# Mutating a nanobody against a colicin immunity protein

Target, a colicin immunity protein from Enterobacterales: MSIYLKDYIDSFIEKKITADEFADSYMSKWKCERDGNLLEKDEDHLSELLSSTFCLADMYNPDDDREEYELNEDQLRDGINKLVLDYLTKK

Starting nanobody (both chains are numbered sequentially): QVQLVESGGGLVQAGGSLRLSCAASGYTEDIYILGWFRQAPGKEREGVAAMYLKYGNPLYADSVKGRFTISRDKGKNTVYLQMDSLKPEDTATYYCAAETSTKIRNFDFHWGQGTQVTVSS

A model of the two together, with the target as the first chain:
């Protein structure tokens, strides 16, 4: 049973999954859809949300060795919240 | 079909408060997110606050954090925007909007007519 990328984002915002689970699952699914050319089928604003979310997930690091550009859980959640609000605004 | 009706706009002095209401009707079981958006003359529309209705998780724009609070009535598809410490730059037409989820990769948006908020200095 497949969960779409948007559903992963919504589940993370609703705190149904952890940041570790979200980042791993989201990036894996995103790469699978990219390689299958499925990302190109999304409406432009949704596509921007999904791609920008991948960039944030890629910068997520749960550990103490985090670089300045990397994100902890709170920063990841805040960044994704802003992306979702921007996406809703542009619809 | 979802219908959204905003109310509660008006004229208020800087530092004052207003409470906006958005009542949703129609096929409301599919409403996933309800939110507030605003547009001032000559500016692009911006998101203000939104709420995931199932668990009540709020989202806020940085410009309104700490001053505005989104809330809802339990068991009803009505959301409120409590606007405190209002500033002249908050002057705008405020719109309620809803995202409904039907199928994978299919999201519909529904917009209200808007309510005017004017903050005088």

Nothing here is measured in a lab; every structure and outcome is a computed prediction.

## Variant 1

Mutating I to L at position 33 (CDR1) and Y to R at position 52 (CDR2) computes as negative for binding against the starting design. Neither version docks convincingly, so contacts cannot explain the difference. The starting design remains the template, the best design so far.

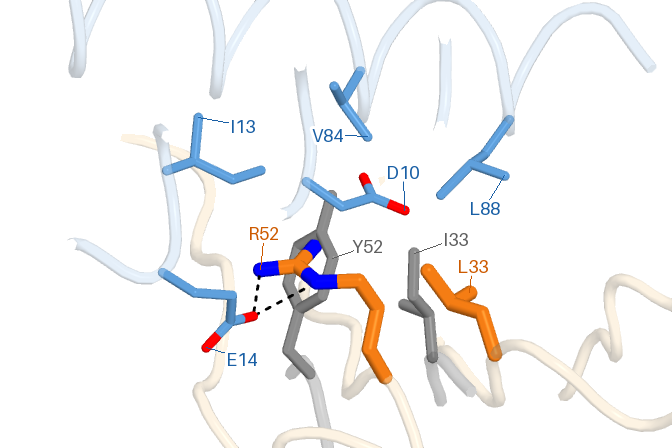
Y52R and I33L near target D10, E14 and L88, with old side chains gray, new ones orange and target residues blue. Each close-up shows one of several predicted models, with close polar atoms joined by dashes; some don't hold up in repeat predictions, and the text doesn't count them.

## Variant 2

Y to K at position 32 (CDR1) and F to Y at position 107 (CDR3) leave the predicted hold far tighter. A well-defined complex now appears: K32 forms salt bridges with target D7 and D10, while Y107 lies against target I3 and K6 and hydrogen-bonds to D7. A positive charge and an added hydroxyl both plausibly suit these helix acids. This becomes the template.

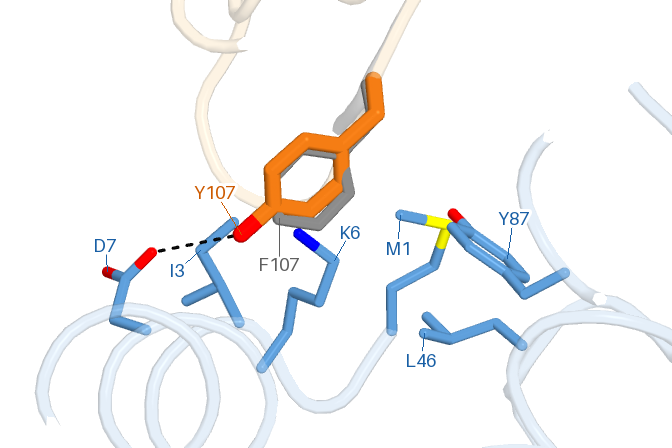
F107Y beside target I3, K6 and D7.

## Variant 3

The computed verdict on Y to G at position 55 (CDR2) with R to L at position 105 (CDR3) is essentially unchanged binding. Glycine gives up the ring's contact with target E14 and K16, binder N57 loses its contacts, and position 105 trades target M1 for I3. These contacts may matter little, or the effects may cancel. The template stays.

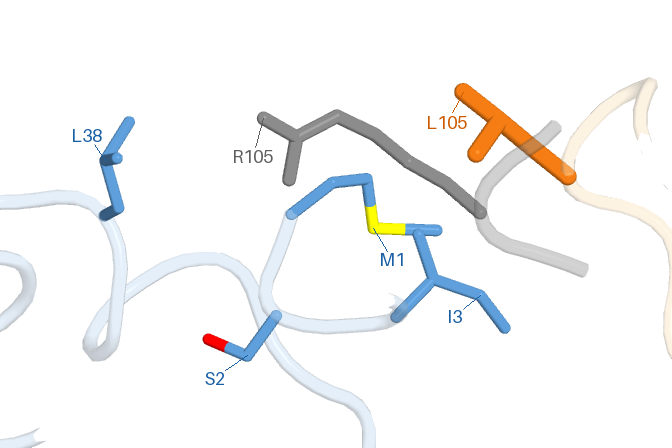
R105L near target M1, I3 and L38.

## Variant 4

Modeling suggests that the binder gains affinity with F to M at position 109 (CDR3). Methionine keeps contact with target L88 and K91 but drops Y87. Target K91 gains a salt bridge with binder E99 and a hydrogen bond with the backbone of binder Y107, perhaps because the flexible side chain lets the loop settle. M109 is carried forward.

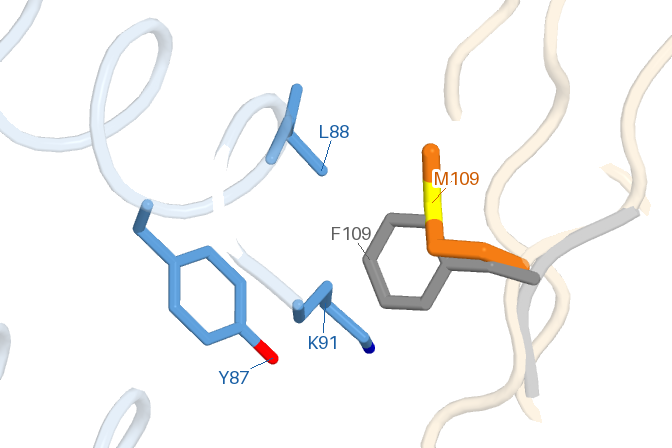
F109M beside target Y87, L88 and K91.

## Variant 5

After D to S at position 30 (CDR1), predicted affinity roughly holds. Neither residue touches the target consistently, and a new contact between binder I104 and target I3 brings no evident benefit. The template keeps D30.

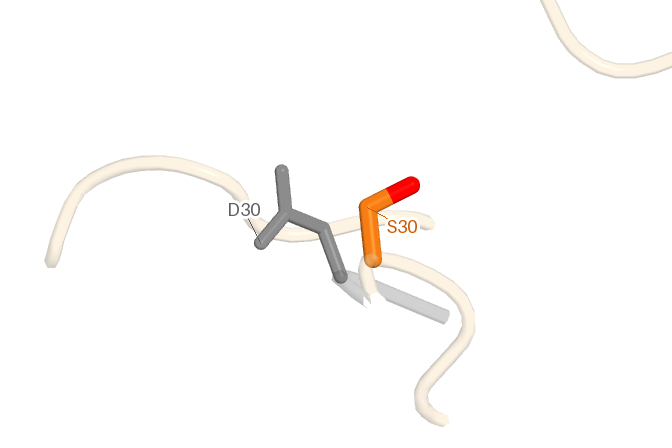
D30S, with no target residue close enough to draw.

## Variant 6

A to I at position 50 and Y to I at position 52 (CDR2), plus D to E at position 108 (CDR3), compute as strongly negative for binding. I50 adds contact with target L85 and L88, and E108 remains marginal. I52 touches the same residues as tyrosine but cannot hydrogen-bond to target D10, and binder K32 loses its D10 salt bridge too. Those polar losses may outweigh the extra packing. None is kept.

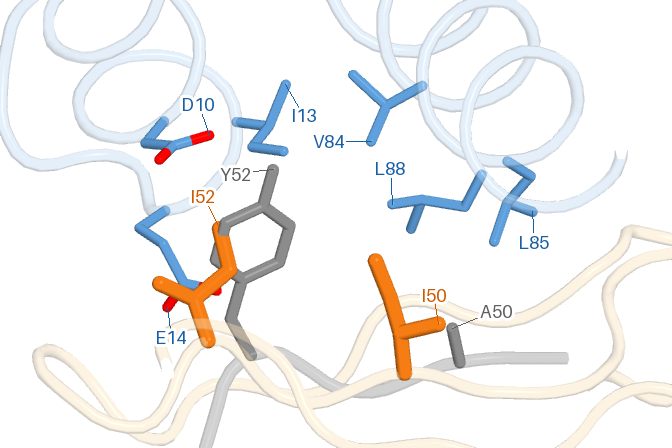
Y52I and A50I near target D10, I13, L85 and L88.

## Variant 7

Y to A at position 52, N to Y at position 57 (CDR2) and Y to F at position 107 leave the modeled hold far looser. Hydrogen bonds from these positions to target D10, the I13 backbone and D7, respectively, all disappear, as does the bridge from binder K32 to target D10. The blame cannot be divided among the three, and the template stands.

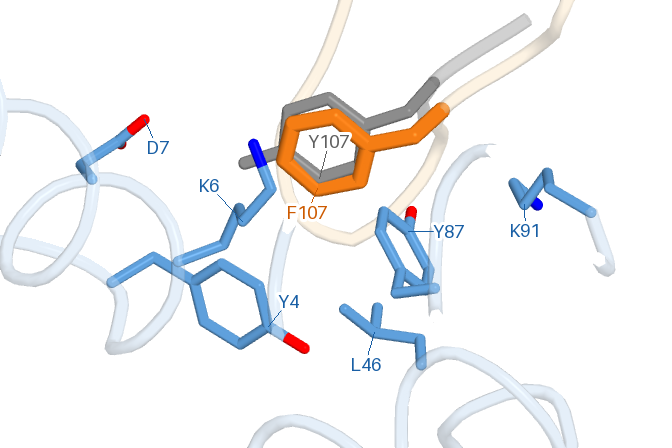
Y107F near target Y4, K6, D7 and L46.

## Variant 8

The predicted verdict on Y to R at position 52 alone is sharply reduced binding. Arginine makes its own salt bridge with target D10, but loses tyrosine's contact with target I13, and binder K32 loses D10. The site seems to favor a ring that covers I13 while sharing D10 with the lysine. Y52 stays.

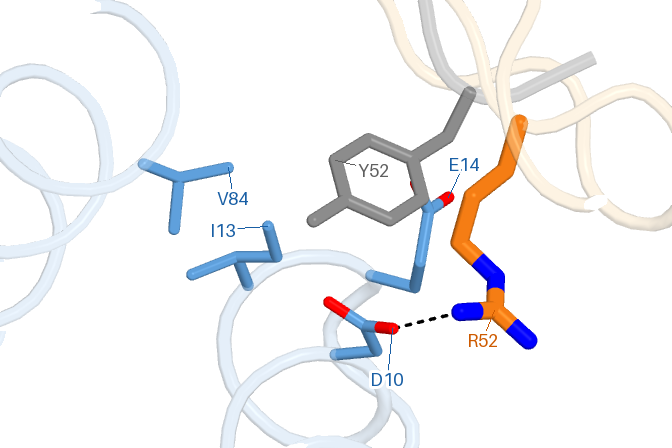
Y52R facing target D10, I13 and E14.

## Variant 9

In the model, the binder about retains its affinity with N to V at position 57 and P to I at position 58 (CDR2). Valine still rests against target I13 and E14 without asparagine's hydrogen bond, suggesting that bond is dispensable. Position 58 loses only a faint contact with target N81. The template is unchanged.

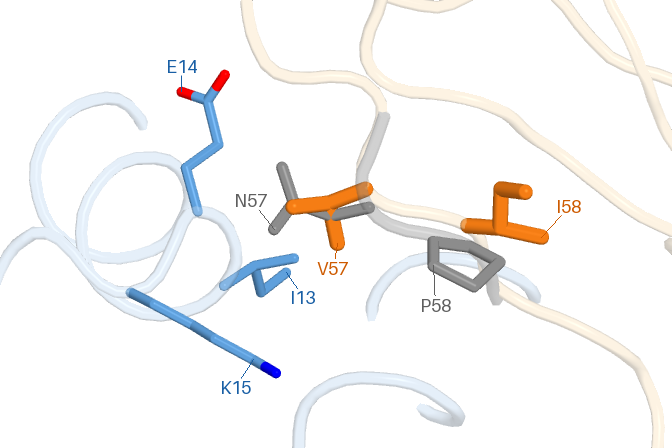
N57V and P58I near target I13, E14 and K15.

## Variant 10

With Y to S at position 52, N to T at position 57 and Y to V at position 107, predicted affinity drops steeply. No reliable docking remains. Shrinking both tyrosines probably removes too much support around target K6, D7 and D10. The variant is dropped.

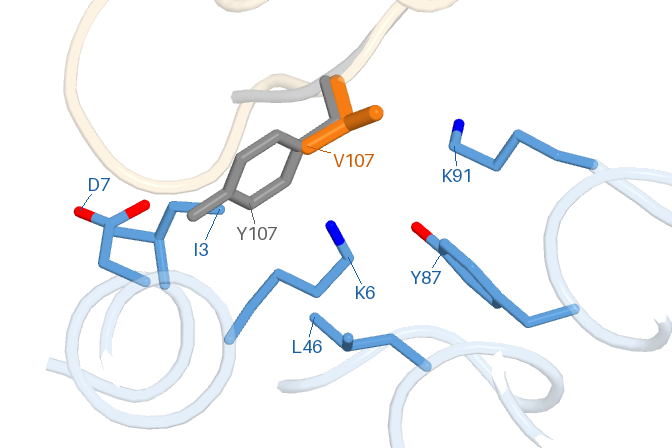
Y107V near target K6, D7 and K91.

## Variant 11

Y to I at position 55 computes as negative for binding. Isoleucine reaches target E14 but not K16, binder N57 loses packing, and binder K54 comes near the like-charged target K16. Glycine lost similar contacts in variant 3 without a net cost, so repulsion or the branched shape may be responsible. Y55 stays.

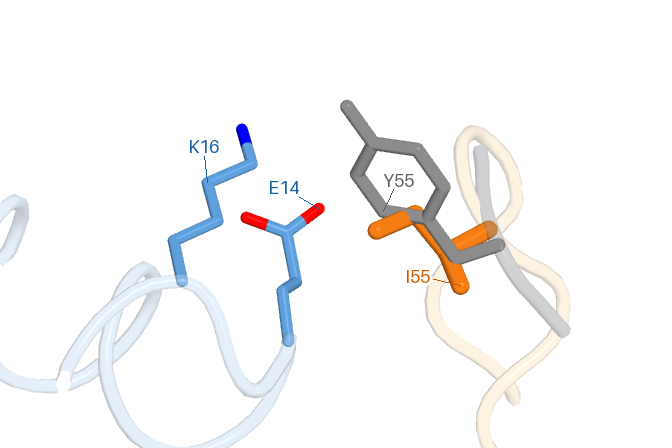
Y55I beside target E14 and K16.

## Variant 12

I to F at position 33, Y to A at position 107 and M to T at position 109 leave the predicted hold much looser, with no dependable binding geometry. In the template, I33 and M109 both touch target L88, so this likely disturbs a hydrophobic patch while also removing Y107's ring. None is kept.

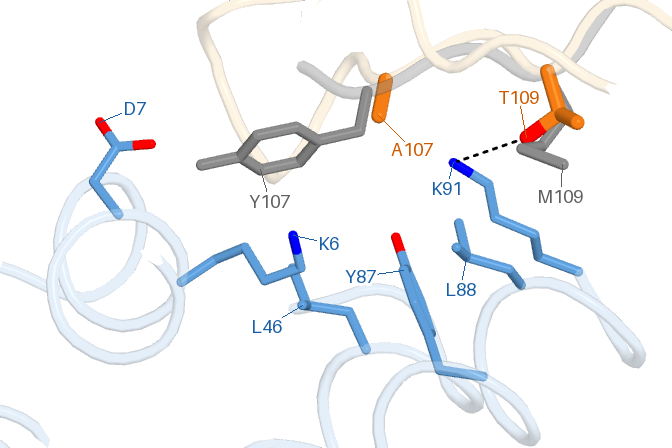
Y107A and M109T near target K6, L88 and K91.

## Variant 13

The modeled verdict on A to L at position 50 with Y to P at position 107 is reduced binding. L50 gains contact with target L85 and L88. Proline preserves the backbone hydrogen bond to target K91 but loses K6 and D7, and binder N57 leaves target I13. Again, a larger residue at 50 does not appear to offset losses elsewhere. The template stays.

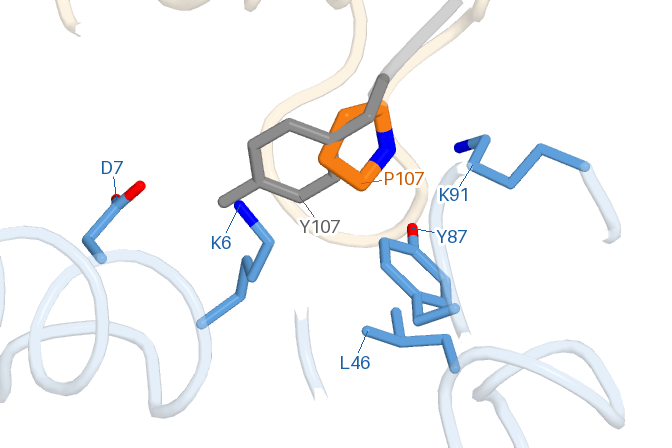
Y107P near target K6, D7 and K91.

## Variant 14

Modeling suggests that the binder loses a great deal of affinity with E to R at position 99 (CDR3), and no trustworthy complex forms. Glutamate bridges target K6 and K91, hydrogen-bonds to Y87 and touches L88. Arginine would put a positive charge between those lysines, a likely source of repulsion. E99 stays.

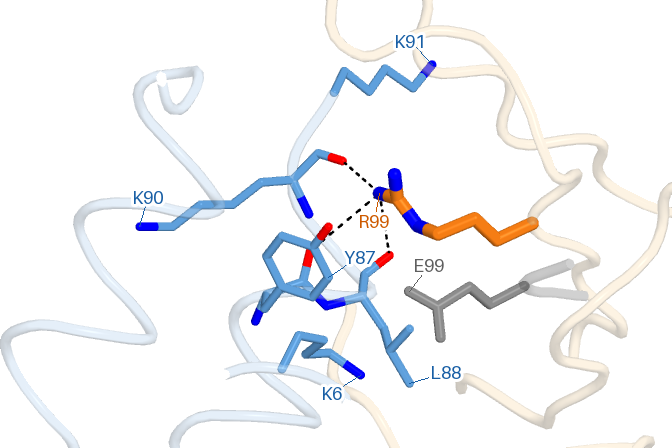
E99R among target K6, Y87, L88 and K91.

## Variant 15

Following I to H at position 33 and Y to I at position 52, predicted affinity falls heavily. Histidine still touches target L88, though it is a more polar partner for leucine. As in variant 6, both position 52 and binder K32 lose their bonds to target D10. Neither mutation is kept.

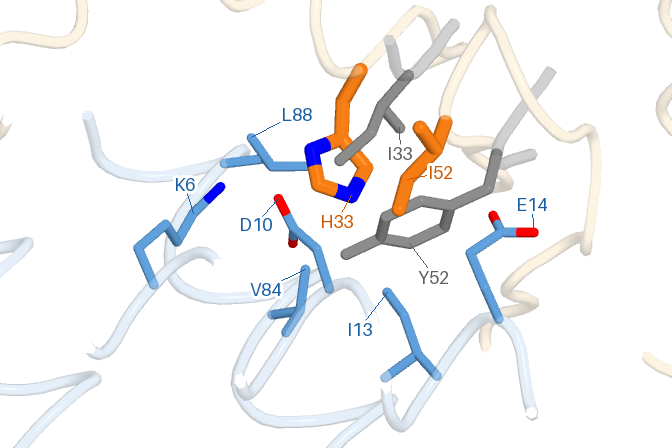
Y52I and I33H near target D10, I13 and L88.

## Variant 16

Three CDR3 mutations, S to R at position 101, K to S at position 103 and D to E at position 108, compute as positive for binding. R101 forms a salt bridge with target D7, which serine never made. Position 103 has no stable contact, and 108 still only grazes target K91.

Binder K32 gains a bridge to target E14, and binder R105 a hydrogen bond to the target L38 backbone. Meanwhile, binder Y107 gives up its bond to target D7, and binder E99 its bridge to target K91. Better pairing with the target's acids is a plausible explanation, though no mutation is isolated. All three enter the template.

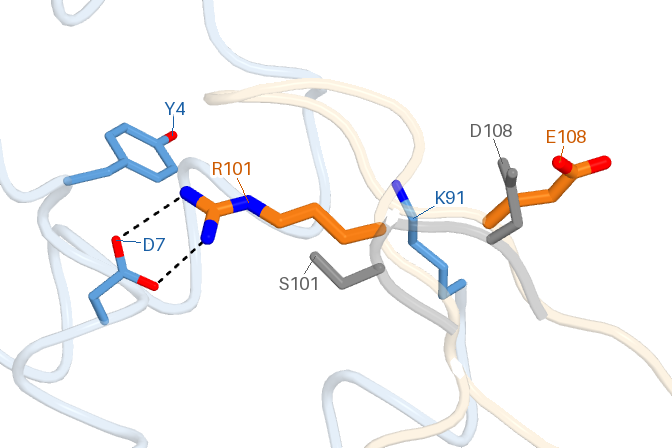
S101R and D108E near target Y4, D7 and K91.

## Variant 17

R to Y at position 105 leaves the predicted hold looser. In this template, arginine bridges target E33 and D42, lies along Y4 and L38, and hydrogen-bonds to the L38 backbone. Uncharged tyrosine merely brushes target M1 and I3. Those salt bridges are absent in variant 3's template, which may be why replacing R105 there shows no net cost. R105 stays.

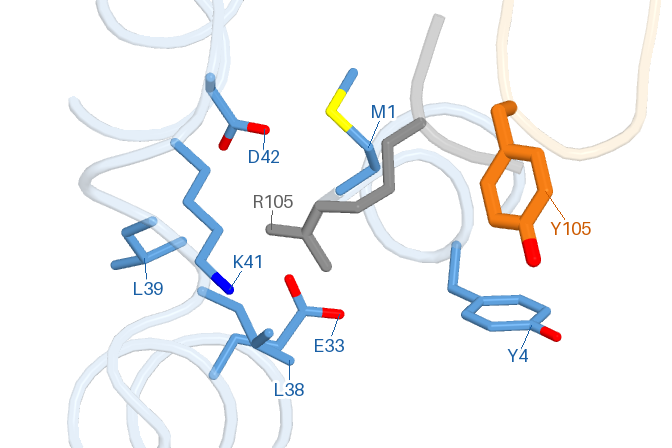
R105Y near target E33, L38 and D42.

## Variant 18

The computed verdict on Y to F at position 52, R to Y at position 105 and Y to I at position 107 is greatly reduced binding. F52 keeps tyrosine's packing but not its hydrogen bond to target D10. Y105 again forfeits the salt bridges, and I107 leaves target Y4, K6 and L46 for I3 and K91. The drop exceeds variant 17's, suggesting that at least one of the two original tyrosines contributes. The template stands.

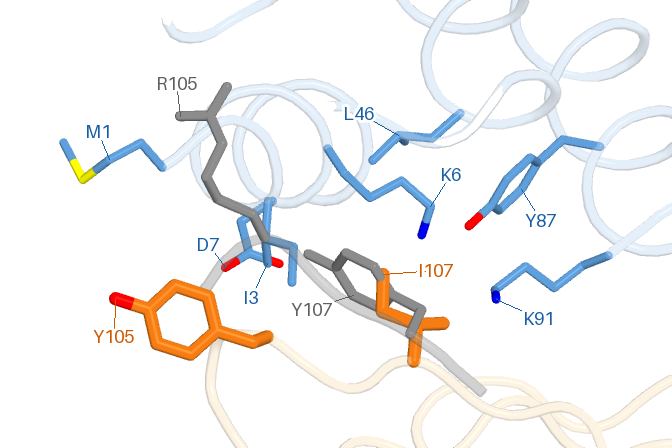
Y107I and R105Y near target I3, K6 and K91.

## What this target wants

The best design is variant 16, predicted to bind far better than the start. It carries K32, R101, S103, Y107, E108 and M109.

Final sequence: QVQLVESGGGLVQAGGSLRLSCAASGYTEDIKILGWFRQAPGKEREGVAAMYLKYGNPLYADSVKGRFTISRDKGKNTVYLQMDSLKPEDTATYYCAAETRTSIRNYEMHWGQGTQVTVSS

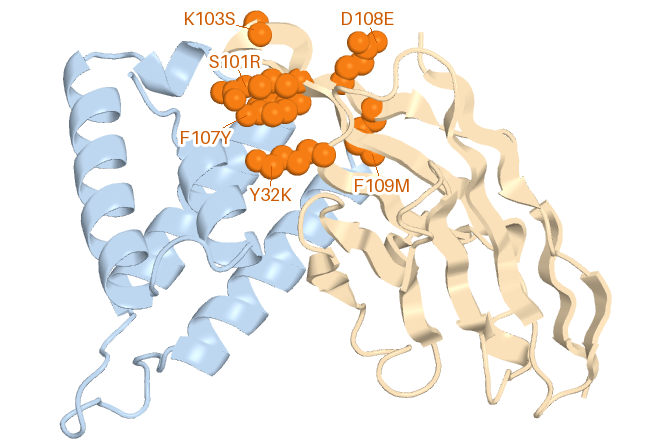
The final complex, target pale blue and binder pale orange, with side chains that differ from the start as orange spheres.

The predictions favor matched charges: binder K32 against target D10 and E14, R101 against D7, R105 against E33 and D42, and E99 against K6 and Y87. They favor tyrosine at 52, covering target I13 and hydrogen-bonding to D10. Tyrosine also looks best at 107, against target Y4, K6 and L46, although it is only ever changed alongside other positions.

Around target L88, the models favor hydrophobic side chains: binder I33, framework F37, and methionine over phenylalanine at 109. Framework D62 and K65 also pair with target K82 and D78, but are never varied. Positions 30, 57 and 58 appear tolerant.

The predictions argue against a positive charge at 99, isoleucine at 55, tyrosine at 105, and replacing Y52, even with a residue that makes its own salt bridge.